User: The target is gamma-glutamylcyclotransferase from Agaricus bisporus.

Target sequence: MMFHHRQVYMGYGSNLMRRQMNTHAPDNQFIGLAFIEGWKWIISRRGYANVIPSPGDVVYGLVYTVSSSDEANLDAFEGVPNMYSKFYLNITMGTQEKPGTRHRSLLYIDVNSKVPAPAPQEYIDRINEGIEDCRKAGMPESYIEEYLRVFIPPPADA

Starting minibinder: MSEKEKELREFLKLLILVAKVNKEPPPTKEEFLESAPYFAKNVGLTEEEVYEIFLKVAKEEGFDV

Backbone model:
């Protein structure tokens, strides 16, 4: 008998861009929008998204189930264990105004990178594409403006 | 105490504060250890030693583990 294991995963960085997620994790199944309270989204000195503990703040992301091979691909993409580390945290589906079910989810977090820094333009472009996917999933505009736009200017023709 | 260990303690203190604000129960040992390998590697300690640090920080912060 062969076991098929699926992992719940919340992406909050460039994997908000669903076409990138589909490339890196081709067996993914999209679930929806979720949030985690007590964390804050930043761009770190690595030039990539990270989340740091921050009471009173919130992070939104897109949630998937992924196969074991998908997870191995994501681990490699995230540079586990030397760049990002695997955390298993409780997330809430939906929004803070309309919270849904809670799940234990994989997130990739760089525990060594807490200092905010500017993002490179290539990464800004990817996050802006991901923001459009997040809007379709119901991500609050107030979150985008309050947290993401601090680091991610809107596209020039917006 | 090394600088990395001081940073670990501050990070753990913030995690405890987040759990308290969110009204979440403390992790079981097994739950903590799912994430502990990366902490342990970073500070050059064993997972058990990192867990013992967590327990001490939790006690100091009044988080009933």
């Amino acid at each position: 008998m062969m076991f098929h294991h699926r992992q719940v995963y919340m992406g909050y960085g460039s994997n908000l861009m669903r076409r990138q997620m589909n490339t890196h994790a081709p067996d993914n199944q999209f679930i929806g929008l979720a949030f985690i309270e007590g964390w804050k989204w930043i761009i770190s000195r690595r030039g990539y998204a990270n989340v740091i503990p921050s009471p009173g703040d919130v992070v939104y992301g897109l949630v998937y189930t992924v196969s074991s091979s998908d997870e191995a691909n994501l681990d490699a993409f995230e540079g586990v264990p030397n760049m990002y580390s695997k955390f298993y945290l409780n997330i809430t589906m939906g929004t803070q105004e309309k919270p849904g079910t809670r799940h234990r989810s994989l997130l990739y977090i760089d525990v060594n990178s807490k200092v905010p820094a500017p993002a490179p333009q290539e990464y800004i472009d990817r996050i802006n594409e991901g923001i459009e996917d997040c809007r379709k999933a119901g991500m609050p505009e107030s979150y985008i403006e309050e947290y993401l736009r601090v680091f991610i200017p809107p596209p020039a023709d917006a | 105490m090394s600088e990395k260990e001081k940073e670990l303690r501050e990070f753990l203190k913030l995690l405890i504060l987040v759990a308290k604000v969110n009204k979440e129960p403390p992790p079981t040992k097994e739950e903590f250890l799912e994430s502990a390998p990366y902490f342990a590697k970073n500070v050059g300690l064993t997972e058990e030693e990192v867990y013992e640090i967590f327990l001490k920080v939790a006690k100091e912060e009044g988080f009933d583990v």

Reply: All structures and outcomes discussed here are predictions from a structural model, plausible but not verified by measurement.

User: What does the replacement L14→F do in the binder's first helix?

Reply: It ranks lower than the start, which remains the current lead. Phenylalanine is bulkier than leucine, but neither design is placed reliably on the target, so contacts cannot explain the result.

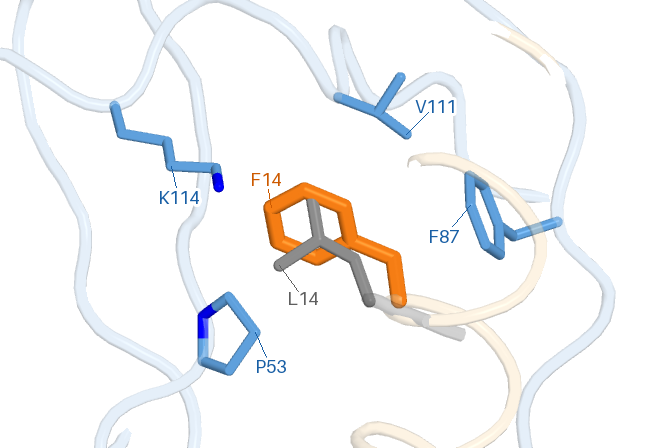
L14→F with target P53, F87, V111 and K114, the old binder overlaid on the new pose, showing the old side chain in gray, the new in orange and target residues in blue. Only one of the repeated predictions is pictured each time, with dashes for its possible hydrogen bonds; the text follows the consensus of the predictions, so the two can differ.

User: And V18→A, a turn further along?

Reply: The modelled interaction gets weaker. Alanine suits helices but offers less nonpolar surface than valine; whether that matters is unclear without a dependable pose.

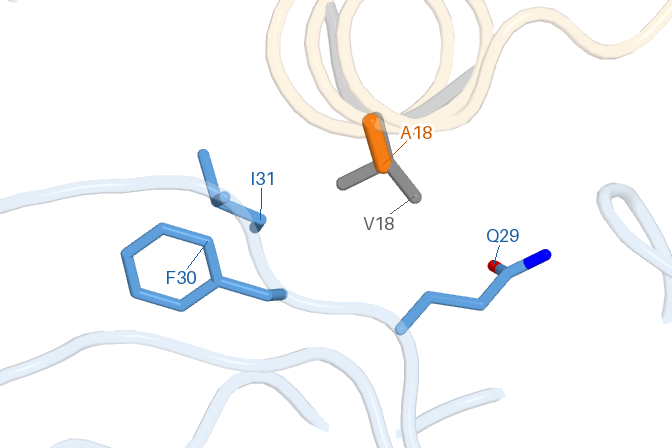
V18→A with target Q29, F30 and I31, old binder overlaid.

User: What about F11→L, L15→K and L17→A in the first helix, with Y38→F in the second?

Reply: Together they are predicted to be harmful. They shrink two hydrophobic side chains, put a charge in place of another and remove a hydroxyl, and this trial cannot separate those effects.

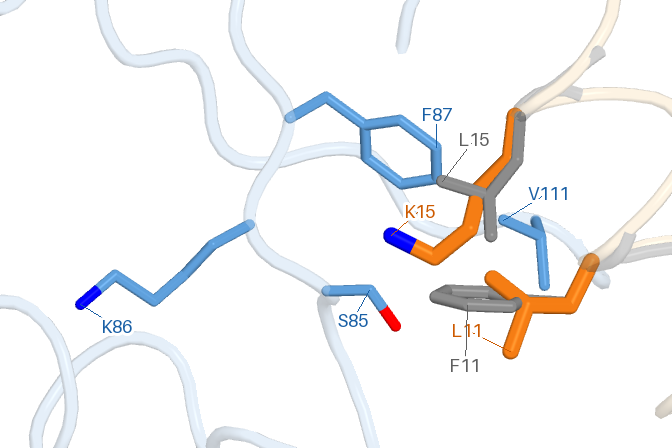
F11→L and L15→K with target S85, K86, F87 and V111, old binder overlaid.

User: How does V18→H fare?

Reply: It ranks lower. A larger, polar ring thus loses to valine in the starting design, as alanine does, with the binding geometry still uncertain.

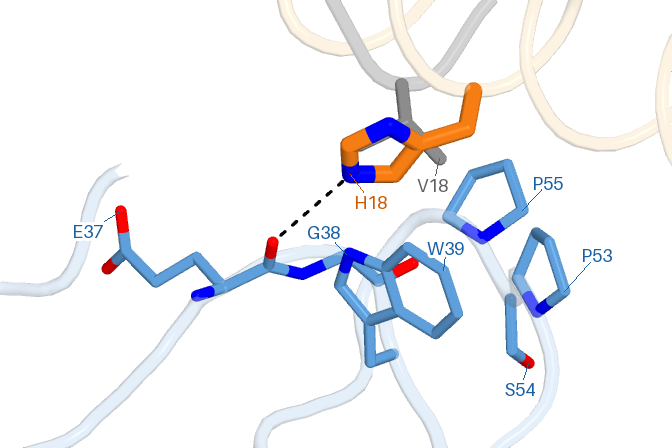
V18→H with target E37, G38, W39 and P53.

User: And E31→A in the second helix?

Reply: It is predicted to be harmless, with no clear gain, so the start stays the current lead. This negative charge seems dispensable here.

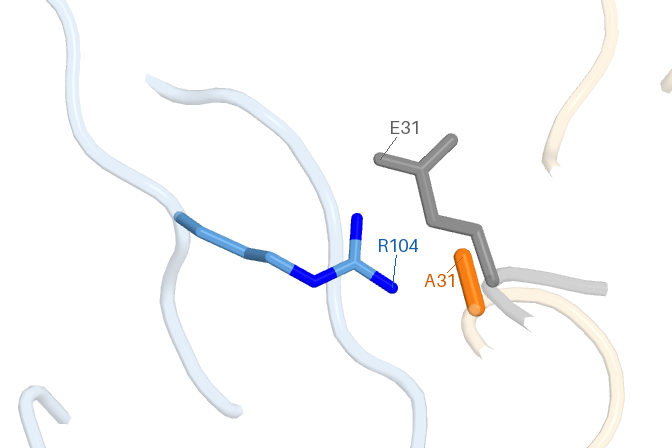
E31→A with target R104.

User: What if L14→E and L15→F accompany the second-helix replacements E34→R and S35→D?

Reply: The modelled interaction weakens. Three positions change charge and another gains an aromatic ring, so no single cause can be assigned.

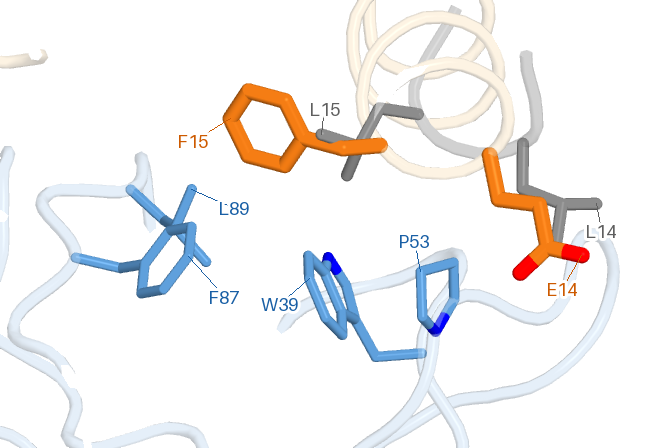
L15→F and L14→E with target W39, P53, F87 and L89.

User: What does F11→L do alone?

Reply: It ranks about level with the start and is not kept. Leucine preserves the hydrophobic character, suggesting that the ring is not essential in this design.

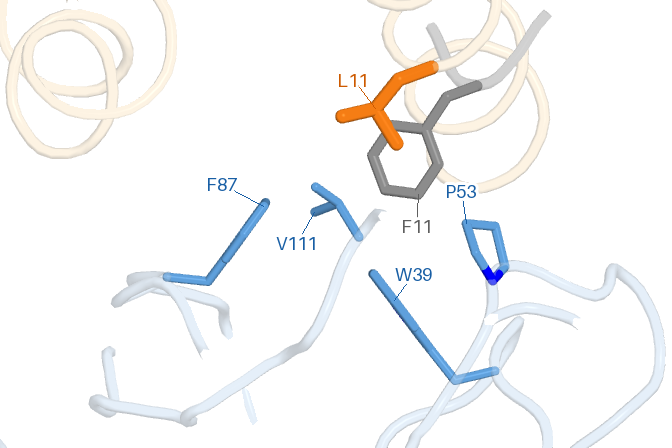
F11→L with target W39, P53, F87 and V111.

User: And E31→G?

Reply: The modelled interaction is essentially unchanged, although glycine tends to loosen helices. Like alanine, it suggests that the start depends little on this side chain.

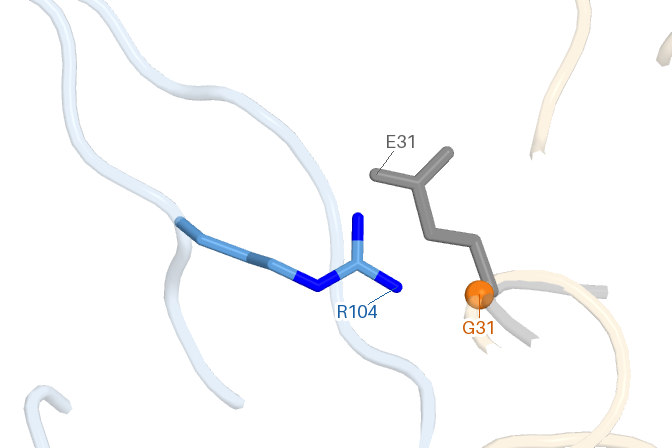
E31→G with target R104.

User: How about L14→H, V18→E and E34→K, plus E24→N in the binder's loop?

Reply: That combination ranks lower. Making two hydrophobic positions polar may be costly, but there is no trustworthy pose to check this against.

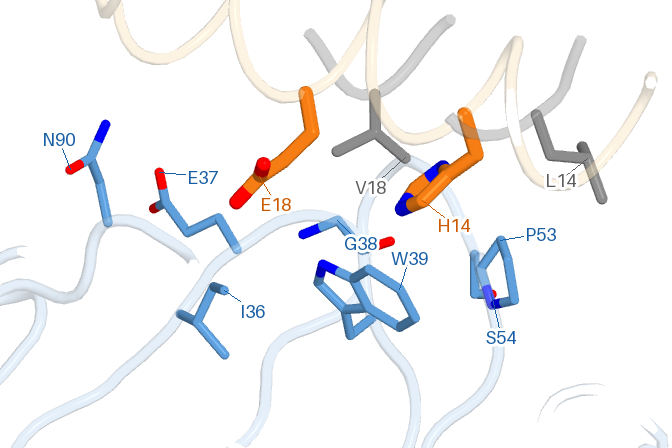
V18→E and L14→H with target E37, G38, W39, P53 and N90.

User: What happens with E24→V?

Reply: This is predicted to be harmful. The loop trades a flexible acid for a branched, nonpolar side chain, and the uncertain placement leaves the cause open.

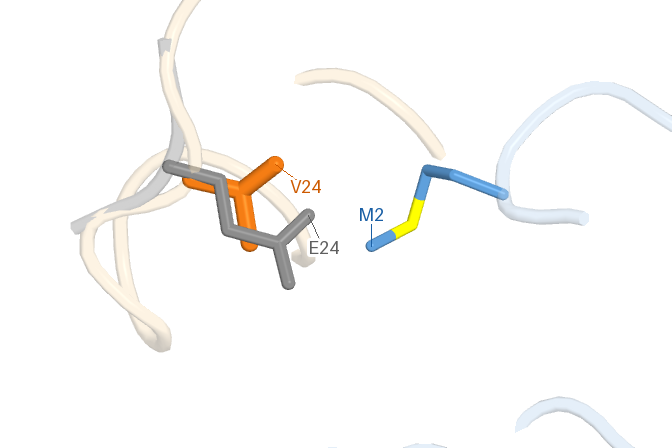
E24→V with target M2, old binder overlaid.

User: And L14→W, E24→Y, Y38→D and N42→T together?

Reply: The design ranks below the start. The first helix and loop gain aromatic rings while the second helix loses one, with no reliable contacts to show which change matters.

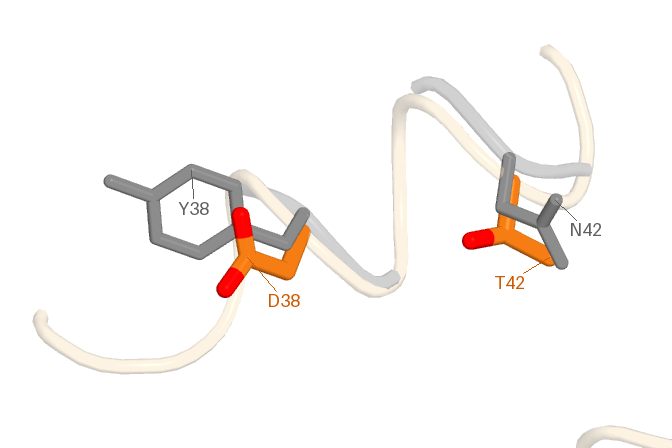
Y38→D and N42→T, old binder overlaid, with no target residue near enough to draw.

User: What about S35→I in the second helix?

Reply: It weakens the modelled interaction. Serine's small size or hydroxyl may be useful, though that inference rests on chemistry alone.

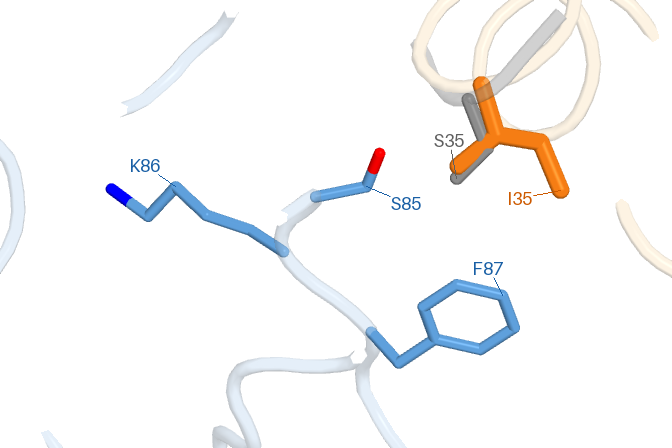
S35→I with target S85, K86 and F87, old binder overlaid.

User: And N22→V in the first helix?

Reply: It ranks higher and becomes the current lead. The binder now has a well-defined placement, with its V22 against target E37. Nonpolar contact with the glutamate's carbon atoms may help, but the start offers no dependable contacts for comparison.

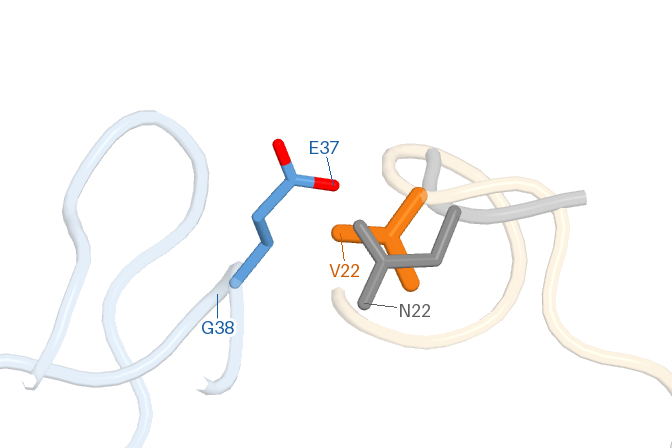
N22→V with target E37 and G38.

User: What follows from adding L17→G, Y38→P, F39→Y and K41→Q?

Reply: The modelled interaction gets far weaker, so none is kept. In the current lead, binder L17 rests against target P55. On the second helix, Y38 lies against target S85 and V111 and hydrogen-bonds to N112, binder F39 meets target F87, and binder K41 grazes target P81. After the replacements, the placement is uncertain again. Glycine and proline may destabilize the helices presenting these contacts, though neither is tested alone.

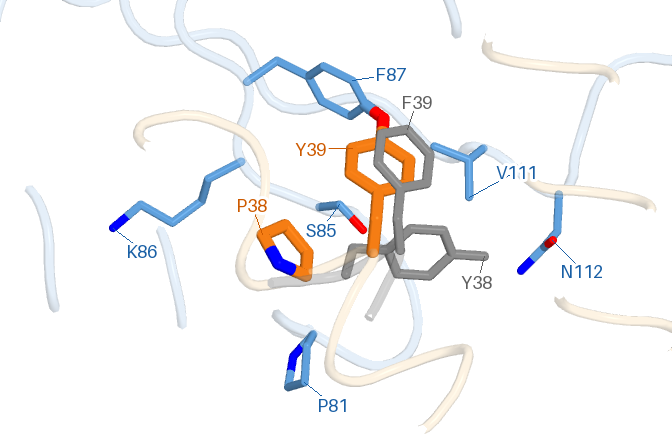
Y38→P and F39→Y with target S85, F87, V111 and N112.

User: What does E34→K do by itself?

Reply: It ranks far higher and joins V22 in the current lead. Binder E34 touches target Y88 and forms a salt bridge with R104; K34 keeps only the Y88 contact. Binder E24 now pairs with target R104, touches L89 and exchanges its earlier N90 contacts for a hydrogen bond to that residue's backbone. Binder V21 loses contact with target P55. Plausibly, removing a competing acid lets the target's arginine anchor the binder's loop.

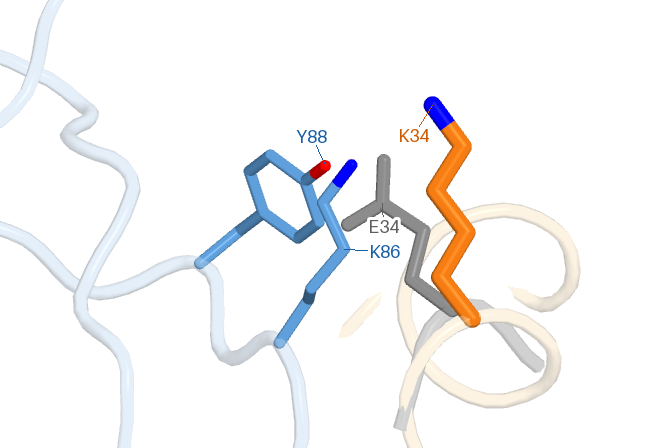
E34→K with target K86 and Y88, old binder overlaid.

User: And V18→A, V22→N, E24→D and Y38→G together?

Reply: The modelled interaction gets far stronger, and all four are kept. Where binder V22 touches only target E37, N22 also touches I36 and hydrogen-bonds to the backbones of E37 and N90. The backbones of binder N22 and K23 both bond to target R102.

Binder A18 retains valine's contacts with target G38 and P53 but swaps P55 for W39, while binder V21 gains target E37 and G38. The shorter binder D24 keeps the links to target R104 and the N90 backbone but leaves L89, and binder P25 leaves target N90. Binder G38 gives up tyrosine's packing against target N82, V111 and N112, and hydrogen-bonds to N112 through its backbone.

Smaller side chains may allow a closer fit, but no single replacement can be credited. Context evidently matters: in the starting design, valine outranks both alanine at 18 and asparagine at 22.

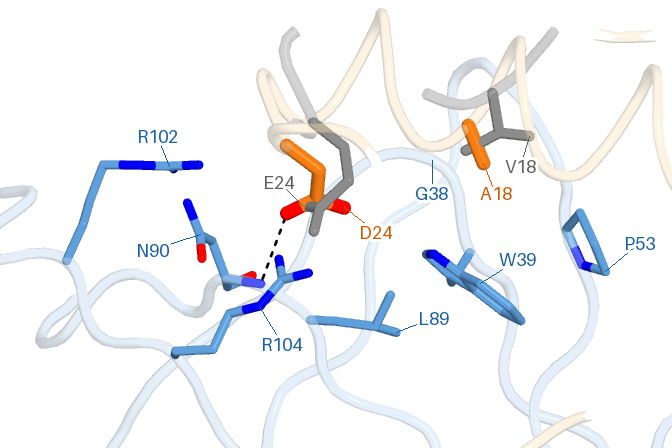
V18→A and E24→D with target G38, W39, P53, N90 and R104.

User: Which design ranks highest overall?

Reply: This last one, which ranks far above the start and has a confidently predicted interface. It carries V18→A, E24→D, E34→K and Y38→G, with N22 restored.

Final sequence: MSEKEKELREFLKLLILAAKVNKDPPPTKEEFLKSAPGFAKNVGLTEEEVYEIFLKVAKEEGFDV

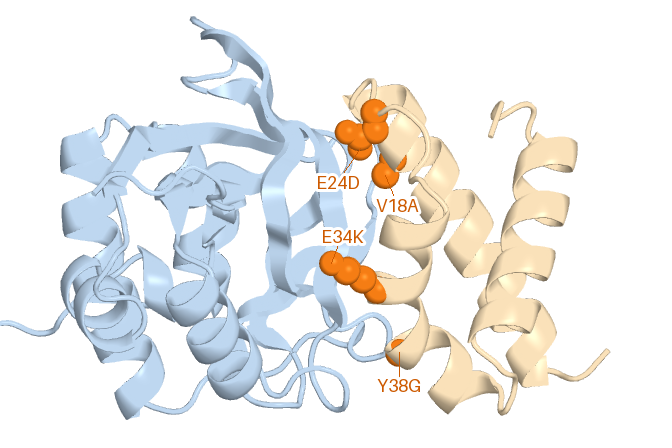
The final complex, target in pale blue and binder in pale orange, with side chains that differ from the start as orange spheres.

User: What does this target want from a binder?

Reply: The predictions favor a hydrophobic face, with binder F11, L14, L15, L17 and F39 covering target W39, P53, P55, F87 and V111. Beside it, they favor polar groups that reach the backbone of the target's strands: binder N22 to target E37 and N90, and binder S35 to target K86. An acid at binder position 24 pairs with target R104, and lysine is preferred to glutamate at binder position 34, beside target Y88. Small residues at binder positions 18 and 38 are favored in combination with N22 and D24.

On the binder, the predictions argue against phenylalanine at 14, histidine at 18, valine at 24 and isoleucine at 35, though these comparisons involve uncertain poses. Helix-disrupting residues call for caution rather than a ban: the combination containing G17 and P38 ranks far lower, yet the best design carries G38.